Biochemist: The site on this DUF922 domain-containing Zn-dependent protease mixes exposed strand backbone, aromatic side chains and arginines. How does a 78-residue minibinder satisfy hydrogen bonds, greasy surface and charge all at once?

The target sequence is: MGLLAGLLFLGGWTVKGTEVTERYYPIAGRSHAELLASVKRHGPRGGSAYGIGFIDFFPGYRFETKSGACRIRDADVGLRIALKLPQWKGPDDAPRSVKRLAARFERAIRAHEFQHVKIAKRHARRMAQALSRMRAEDNCWILRRKANELIARHKKEHLGSQRAFDNRTRKGIKRLL

The starting binder is: MKPLESFKKGNESLEVYYIKGEYYIVLSRLDKDDEFPSKVKISFKKKKDALATANQIIKEAKNGYSLDGEVFERTKFI

In silico complex, binder last:
Amino acid sequence: MGLLAGLLFLGGWTVKGTEVTERYYPIAGRSHAELLASVKRHGPRGGSAYGIGFIDFFPGYRFETKSGACRIRDADVGLRIALKLPQWKGPDDAPRSVKRLAARFERAIRAHEFQHVKIAKRHARRMAQALSRMRAEDNCWILRRKANELIARHKKEHLGSQRAFDNRTRKGIKRLL
Amino acid sequence: MKPLESFKKGNESLEVYYIKGEYYIVLSRLDKDDEFPSKVKISFKKKKDALATANQIIKEAKNGYSLDGEVFERTKFI
Repeated sequence: MGLLAGLLFLGGWTVKGTEVTERYYPIAGRSHAELLASVKRHGPRGGSAYGIGFIDFFPGYRFETKSGACRIRDADVGLRIALKLPQWKGPDDAPRSVKRLAARFERAIRAHEFQHVKIAKRHARRMAQALSRMRAEDNCWILRRKANELIARHKKEHLGSQRAFDNRTRKGIKRLL
Repeated sequence: MKPLESFKKGNESLEVYYIKGEYYIVLSRLDKDDEFPSKVKISFKKKKDALATANQIIKEAKNGYSLDGEVFERTKFI
């Protein structure tokens, strides 16, 4: 009874581990050109992107006061990720070559977006480790301020890694269609 | 569940909870176009430490600061 009630309360306003939500935009057509037009019409950022994702980090850490000093004892960094991905909507009687192209496109975009997820997970682990290794401070207010600075630095590093990945993969993504 | 303490400033909020022997400060921000809020959770064993920290955060927010500043920034990628 108490464990279930506690879990219900915590679940609504915290994220542990990685939570991925997928949403879809339609792609359709009877030719390569029609499929590309559908992607441009319905895709994220007005069709200038083939997929999109949003990543939120959910840092959590426990302060412990001992012998006049404050320390972080535990840290975890959850992730909530929202993806927008293409989904084939037909027509069912489109040429087999077009349906195969759409399927390959769906798979490739999904795989690409999940590499962004993998990068985020690596940085979340690094952030949690860094938080757990922080030296004790004279009070928890100082420690919180330094933890906030550490979290911000790790988020900037994460953004840099995400941008580098997109830069390395941009030409390959463009060639999918 | 009701928080021991709550504070709102614009789209940011602070709530304090006691759950399973620990005190939690939950900081959140929900930007206009976002589906879900950004959140940070800080826990304490001692009530005094949790309330002192929460009150300091509230004090700074009343003086114009964000509850958690850049920590709330979301990453967007393609």

Structural biologist: It begins by pairing its fourth and fifth strands with target strands and setting its helix against a target helix. Every structure and binding effect here is computed, not measured.

Biochemist: Is K41W, in the binder's fourth strand, a gain-of-affinity substitution?

Structural biologist: Yes, predicted affinity improves, and this becomes the current lead. The lysine touches target T14 and pairs through its backbone with P59 and Y61. Tryptophan keeps that pairing, hydrogen-bonds to T14 and spreads over W13, G60, Y61 and R62. The broad ring probably helps by covering more surface.

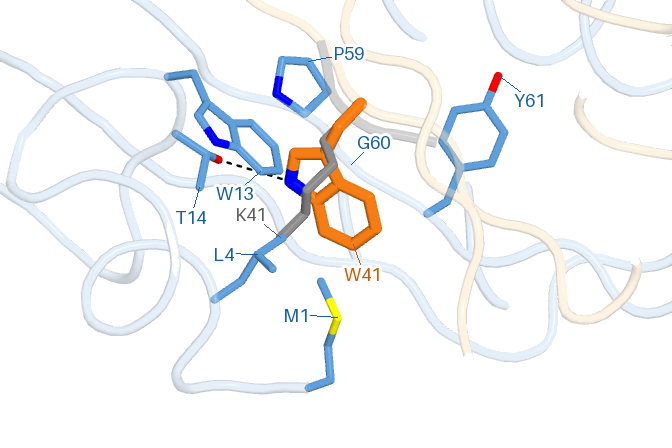
K41W near target W13, T14 and Y61, with the old side chain gray, the new one orange and target residues blue. Throughout, dashed lines are the polar contacts of just the one model drawn; the description keeps to bonds found in a majority of the models.

Biochemist: What does F77I, in the fifth strand, do to complex formation?

Structural biologist: It is predicted to leave it about the same, so the current lead stays. Both residues pair with the backbone of target G53 and touch I55 and H116. Isoleucine adds contact with G53 and Q162, while binder D68 loses its links to target R144 and N148. An aromatic ring seems dispensable here.

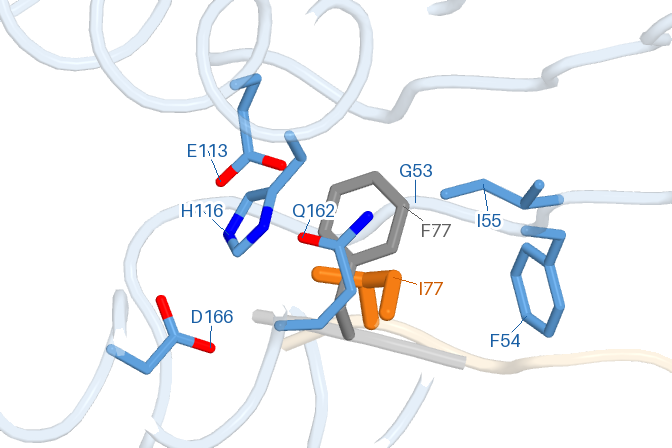
F77I beside target G53, I55, H116 and Q162.

Biochemist: Would K39S with W41E, both in the fourth strand, tighten or loosen the grip?

Structural biologist: Loosen it, in the prediction, so neither is kept. S39 still touches target F58 but trades packing against W13 for a hydrogen bond to its backbone. E41 forms a salt bridge with target K16 yet gives up much of the ring's coverage. Binder E22 also loses its bridges to target R62 and R73, so several losses may contribute.

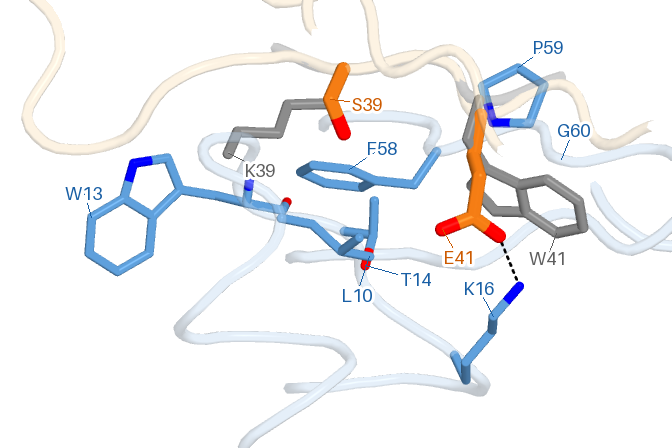
K39S and W41E near target W13, T14, K16 and F58.

Biochemist: Is binding gained or reduced with S38M and T75S, in the fourth and fifth strands?

Structural biologist: Reduced, by computation. Either residue at 38 only grazes target D56. S75 keeps the backbone pairing with target I55 but loses threonine's contact with H158, and binder W41 loses its hydrogen bond to T14. The missing methyl group may matter, though this design cannot separate the substitutions.

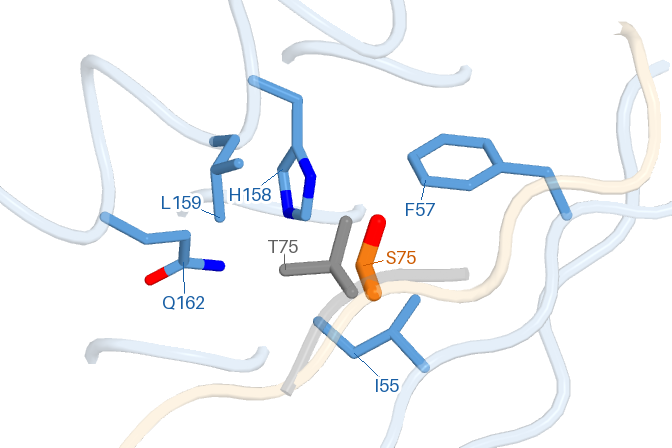
T75S beside target I55 and H158.

Biochemist: I need a binder at least as good as the current lead. Does E60R, in the helix, clear that bar?

Structural biologist: It is predicted to match it, and is not carried forward. Glutamate and arginine both rest against target W141, which suggests that this contact cares little about the charge at the tip.

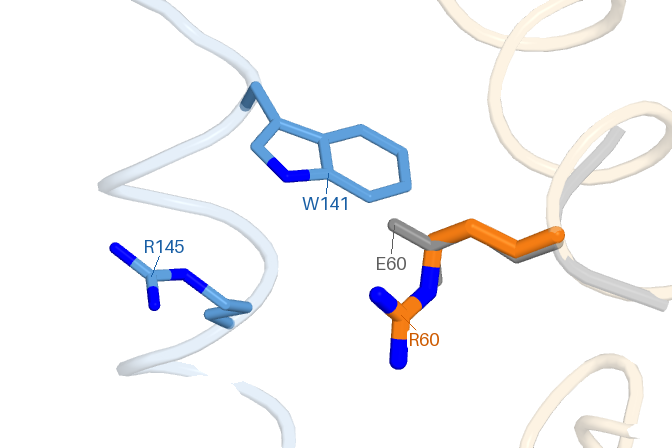
E60R near target W141 and R145.

Biochemist: Does the loop substitution F72I raise affinity?

Structural biologist: No, it lowers predicted affinity. Both side chains merely brush target K155. Elsewhere, binder E22 loses its bridge to target R73 and binder I19 gains contact with L10. The local contacts don't explain the decline.

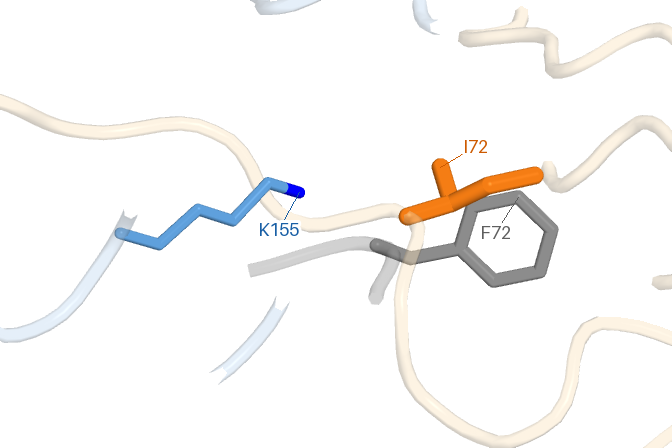
F72I near target K155.

Biochemist: How should I42V, in the fourth strand, affect complex formation?

Structural biologist: It is predicted to disfavour it. Isoleucine reaches target Y61, F63 and R144. Valine, a carbon shorter, keeps the aromatic contacts but misses R144, and binder S43 loses touch with R62. That extra reach probably helps fill the space between the target's strand and helix.

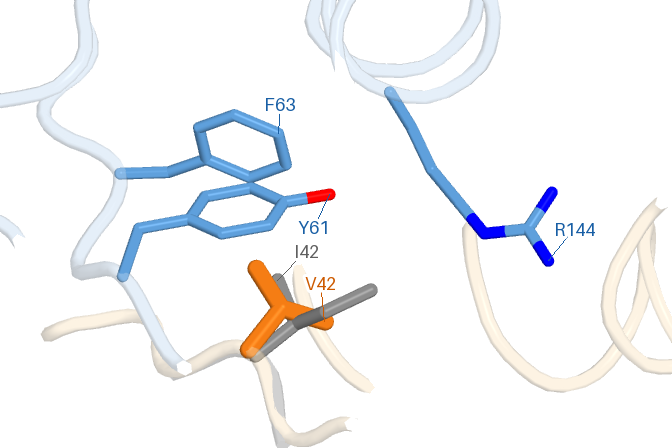
I42V among target Y61, F63 and R144.

Biochemist: Would T53E in the helix, together with F77I, tighten or loosen the grip?

Structural biologist: Tighten it, the prediction says, and both enter the current lead. Threonine scarcely reaches target W141 and R144. Glutamate lies against C140, W141 and R144, hydrogen-bonds to the W141 backbone and forms a salt bridge with R144. Binder E60 also moves from W141 to bridge R144, while I77 again adds contact with G53 and Q162. Since F77I alone is neutral, I infer that the gain comes mainly from placing a carboxylate beside that arginine.

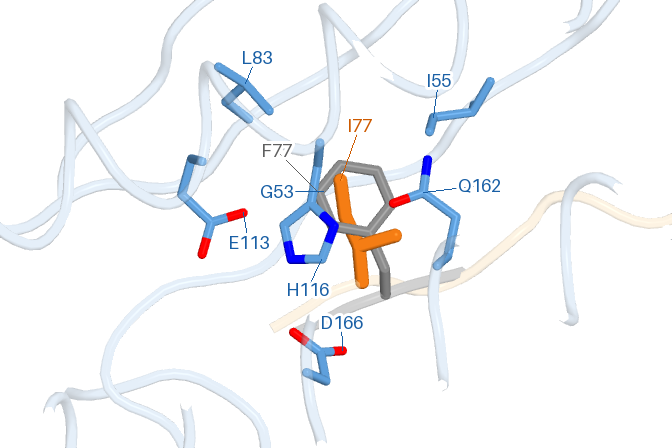
F77I among target G53, I55, H116 and Q162.

Biochemist: Is binding gained or reduced with V26A in the third strand and I57A in the helix?

Structural biologist: Predicted binding is sharply reduced, with no reliable placement of the binder. In the current lead, V26 touches target W13 and I57 touches R144. Alanines could leave gaps at the interface or within the binder itself, but I can't apportion the loss.

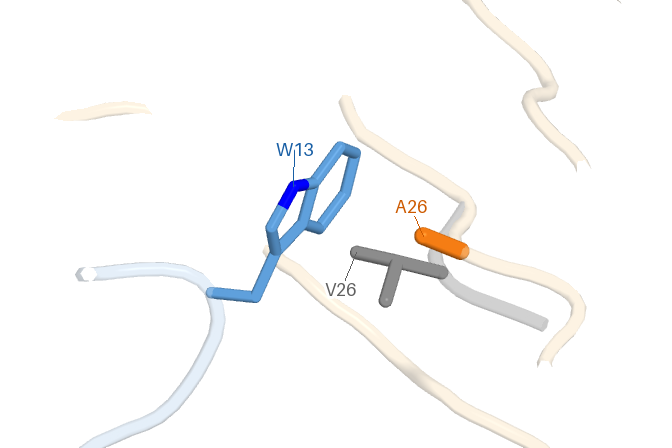
V26A beside target W13.

Biochemist: Does V26R with the loop substitution G69P at least equal the current lead?

Structural biologist: No, it is predicted to fall far short, and the pose is too uncertain to read contacts from. Arginine puts a long, charged side chain where valine meets target W13. G69 only skims target N148, but proline restricts a backbone that glycine leaves flexible. Either could be responsible.

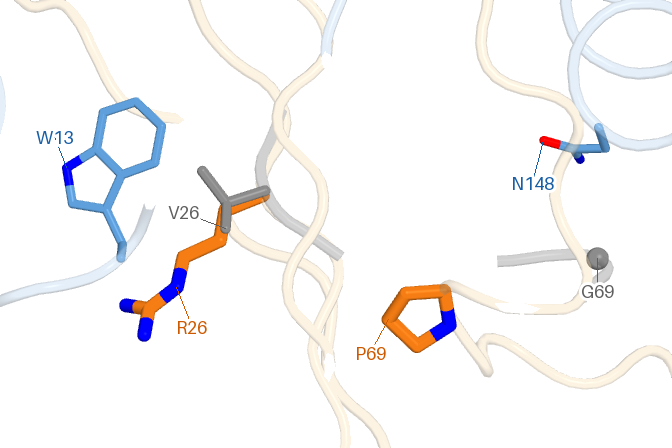
V26R and G69P laid onto the earlier design's pose, near target W13 and N148.

Biochemist: At the binder's C-terminal end, do K76E and I78E together bring a gain of affinity?

Structural biologist: No, predicted affinity is essentially unchanged. K76 sits near the like charge of target R45, and both glutamates form salt bridges with that arginine. E76 keeps contact with F54 but loses I52, and E78 retains isoleucine's contacts with R45 and A49. The cost of stripping water from the charges may offset the new bridges.

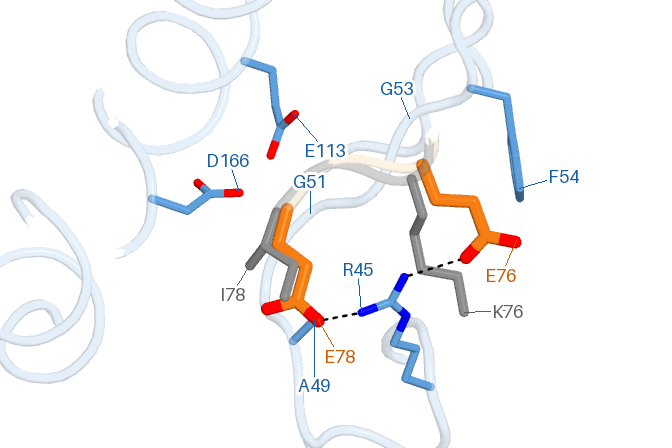
K76E and I78E near target R45, A49 and F54.

Biochemist: What do you expect of K76E alone for complex formation?

Structural biologist: It is predicted to have little effect, so the current lead stands. This time glutamate bridges target R45 and keeps both I52 and F54. Even turning an apparent repulsion into an attraction brings no clear benefit.

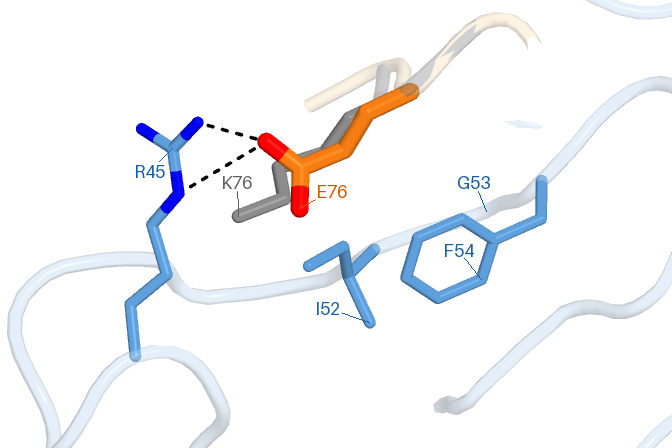
K76E beside target R45, I52 and F54.

Biochemist: Would W41E by itself tighten or loosen the grip?

Structural biologist: Loosen it, as modelled. The backbone pairing with target P59 and Y61 survives, but the ring's packing and the hydrogen bond to T14 disappear. Binder V26 also loses W13, and E22 its bridge to R73. In this setting, glutamate seems to offer nothing in exchange.

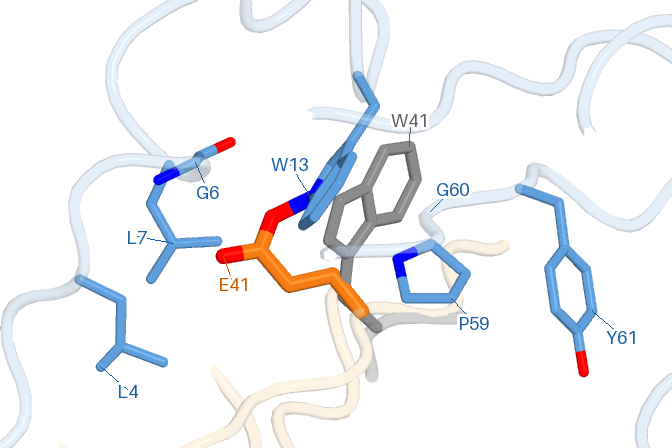
W41E near target W13, P59, G60 and Y61.

Biochemist: Is binding gained or reduced with S43D in the fourth strand and E70A in a loop?

Structural biologist: Greatly reduced in the prediction, which finds no dependable arrangement for the complex. S43 pairs with the backbone of target Y61 and F63 and touches R62, whereas E70 has no lasting target contact. I suspect aspartate, a poor strand former, disturbs the pairing, but E70A could affect the binder's fold.

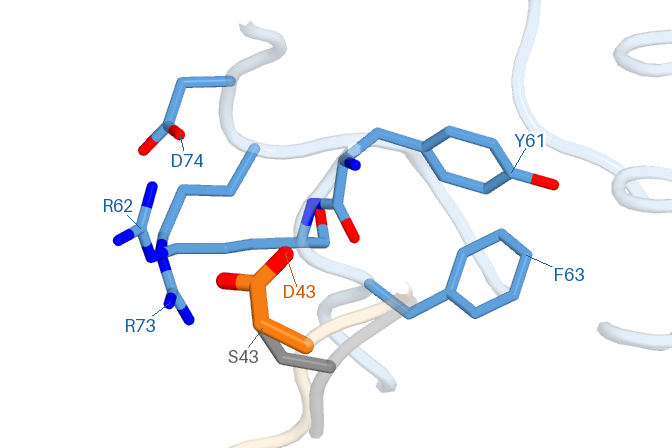
S43D laid onto the earlier design's pose, near target Y61, R62 and F63.

Biochemist: Is I78E on its own at least as good as the current lead?

Structural biologist: Yes, it is predicted to be about level, though it is not adopted. Glutamate keeps the contacts with target R45 and A49, adds a salt bridge to R45, and shifts a backbone hydrogen bond from H116 to H112. This terminal position appears to accept either chemistry.

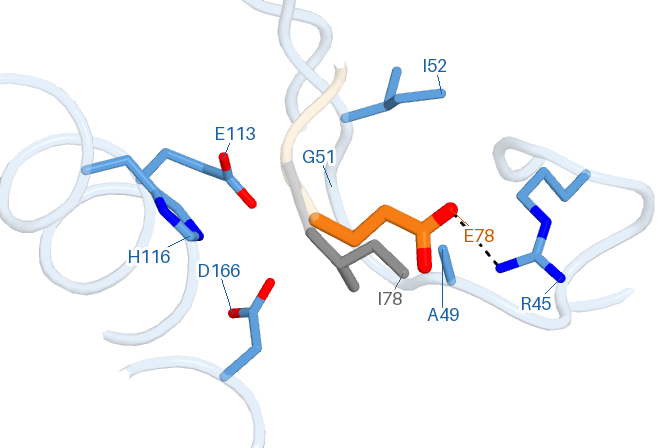
I78E near target R45, A49 and H116.

Biochemist: Is W41E combined with S43A a gain-of-affinity pair?

Structural biologist: Yes, predicted affinity improves, and both are carried forward. Alanine keeps serine's backbone pairing and R62 contact and also touches target W13. E41 covers less than tryptophan, but now lies against W13 and T14 and hydrogen-bonds to T14, including its backbone. Since W41E alone is unfavourable, S43A makes the difference, perhaps by letting W13 settle against a small nonpolar side chain. No design tests S43A with tryptophan retained, so glutamate's own value is uncertain.

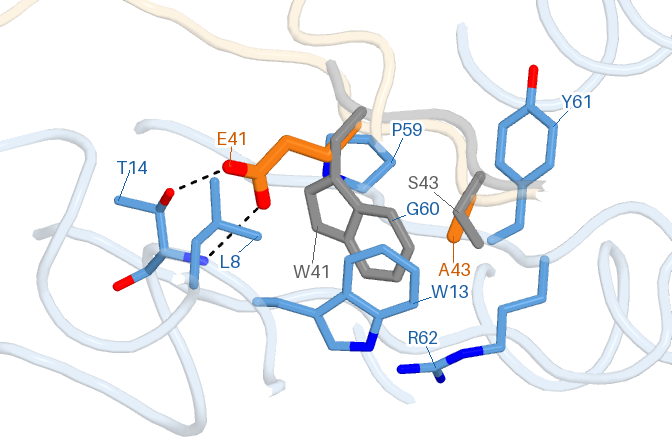
W41E and S43A beside target W13, T14, Y61 and R62.

Biochemist: Which design comes out best overall?

Structural biologist: That last one, which differs from the start by K41E, S43A, T53E and F77I. It is predicted to bind far better than the starting binder, with a confidently modelled interface.

Its sequence is: MKPLESFKKGNESLEVYYIKGEYYIVLSRLDKDDEFPSKVEIAFKKKKDALAEANQIIKEAKNGYSLDGEVFERTKII

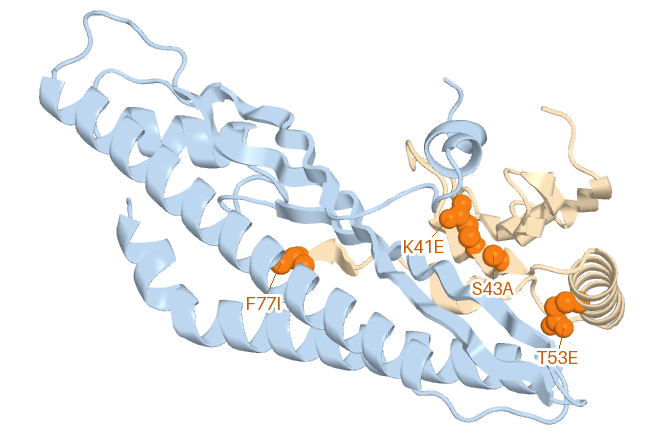
The final complex, with the target pale blue, the binder pale orange and side chains that differ from the start as orange spheres.

Biochemist: So what does this target want from a binder?

Structural biologist: The predictions favor keeping the backbone pairing of binder positions 41 and 43 with target P59, Y61 and F63, and of 75 and 77 with I55 and G53. Position 42 suits a hydrophobic side chain long enough to reach target R144, and 53 appears to suit a glutamate bridging that same arginine. Choose 41 and 43 together: tryptophan does well with serine, but glutamate does better still once 43 is alanine. Position 77 accepts phenylalanine or isoleucine, and extra salt bridges to target R45 earn little.

They argue against valine at 42, isoleucine at 72, and glutamate at 41 while 43 remains serine. Binder V26, I57, G69 and T75 are safest left alone, and aspartate at 43 avoided, though that evidence comes only from paired substitutions.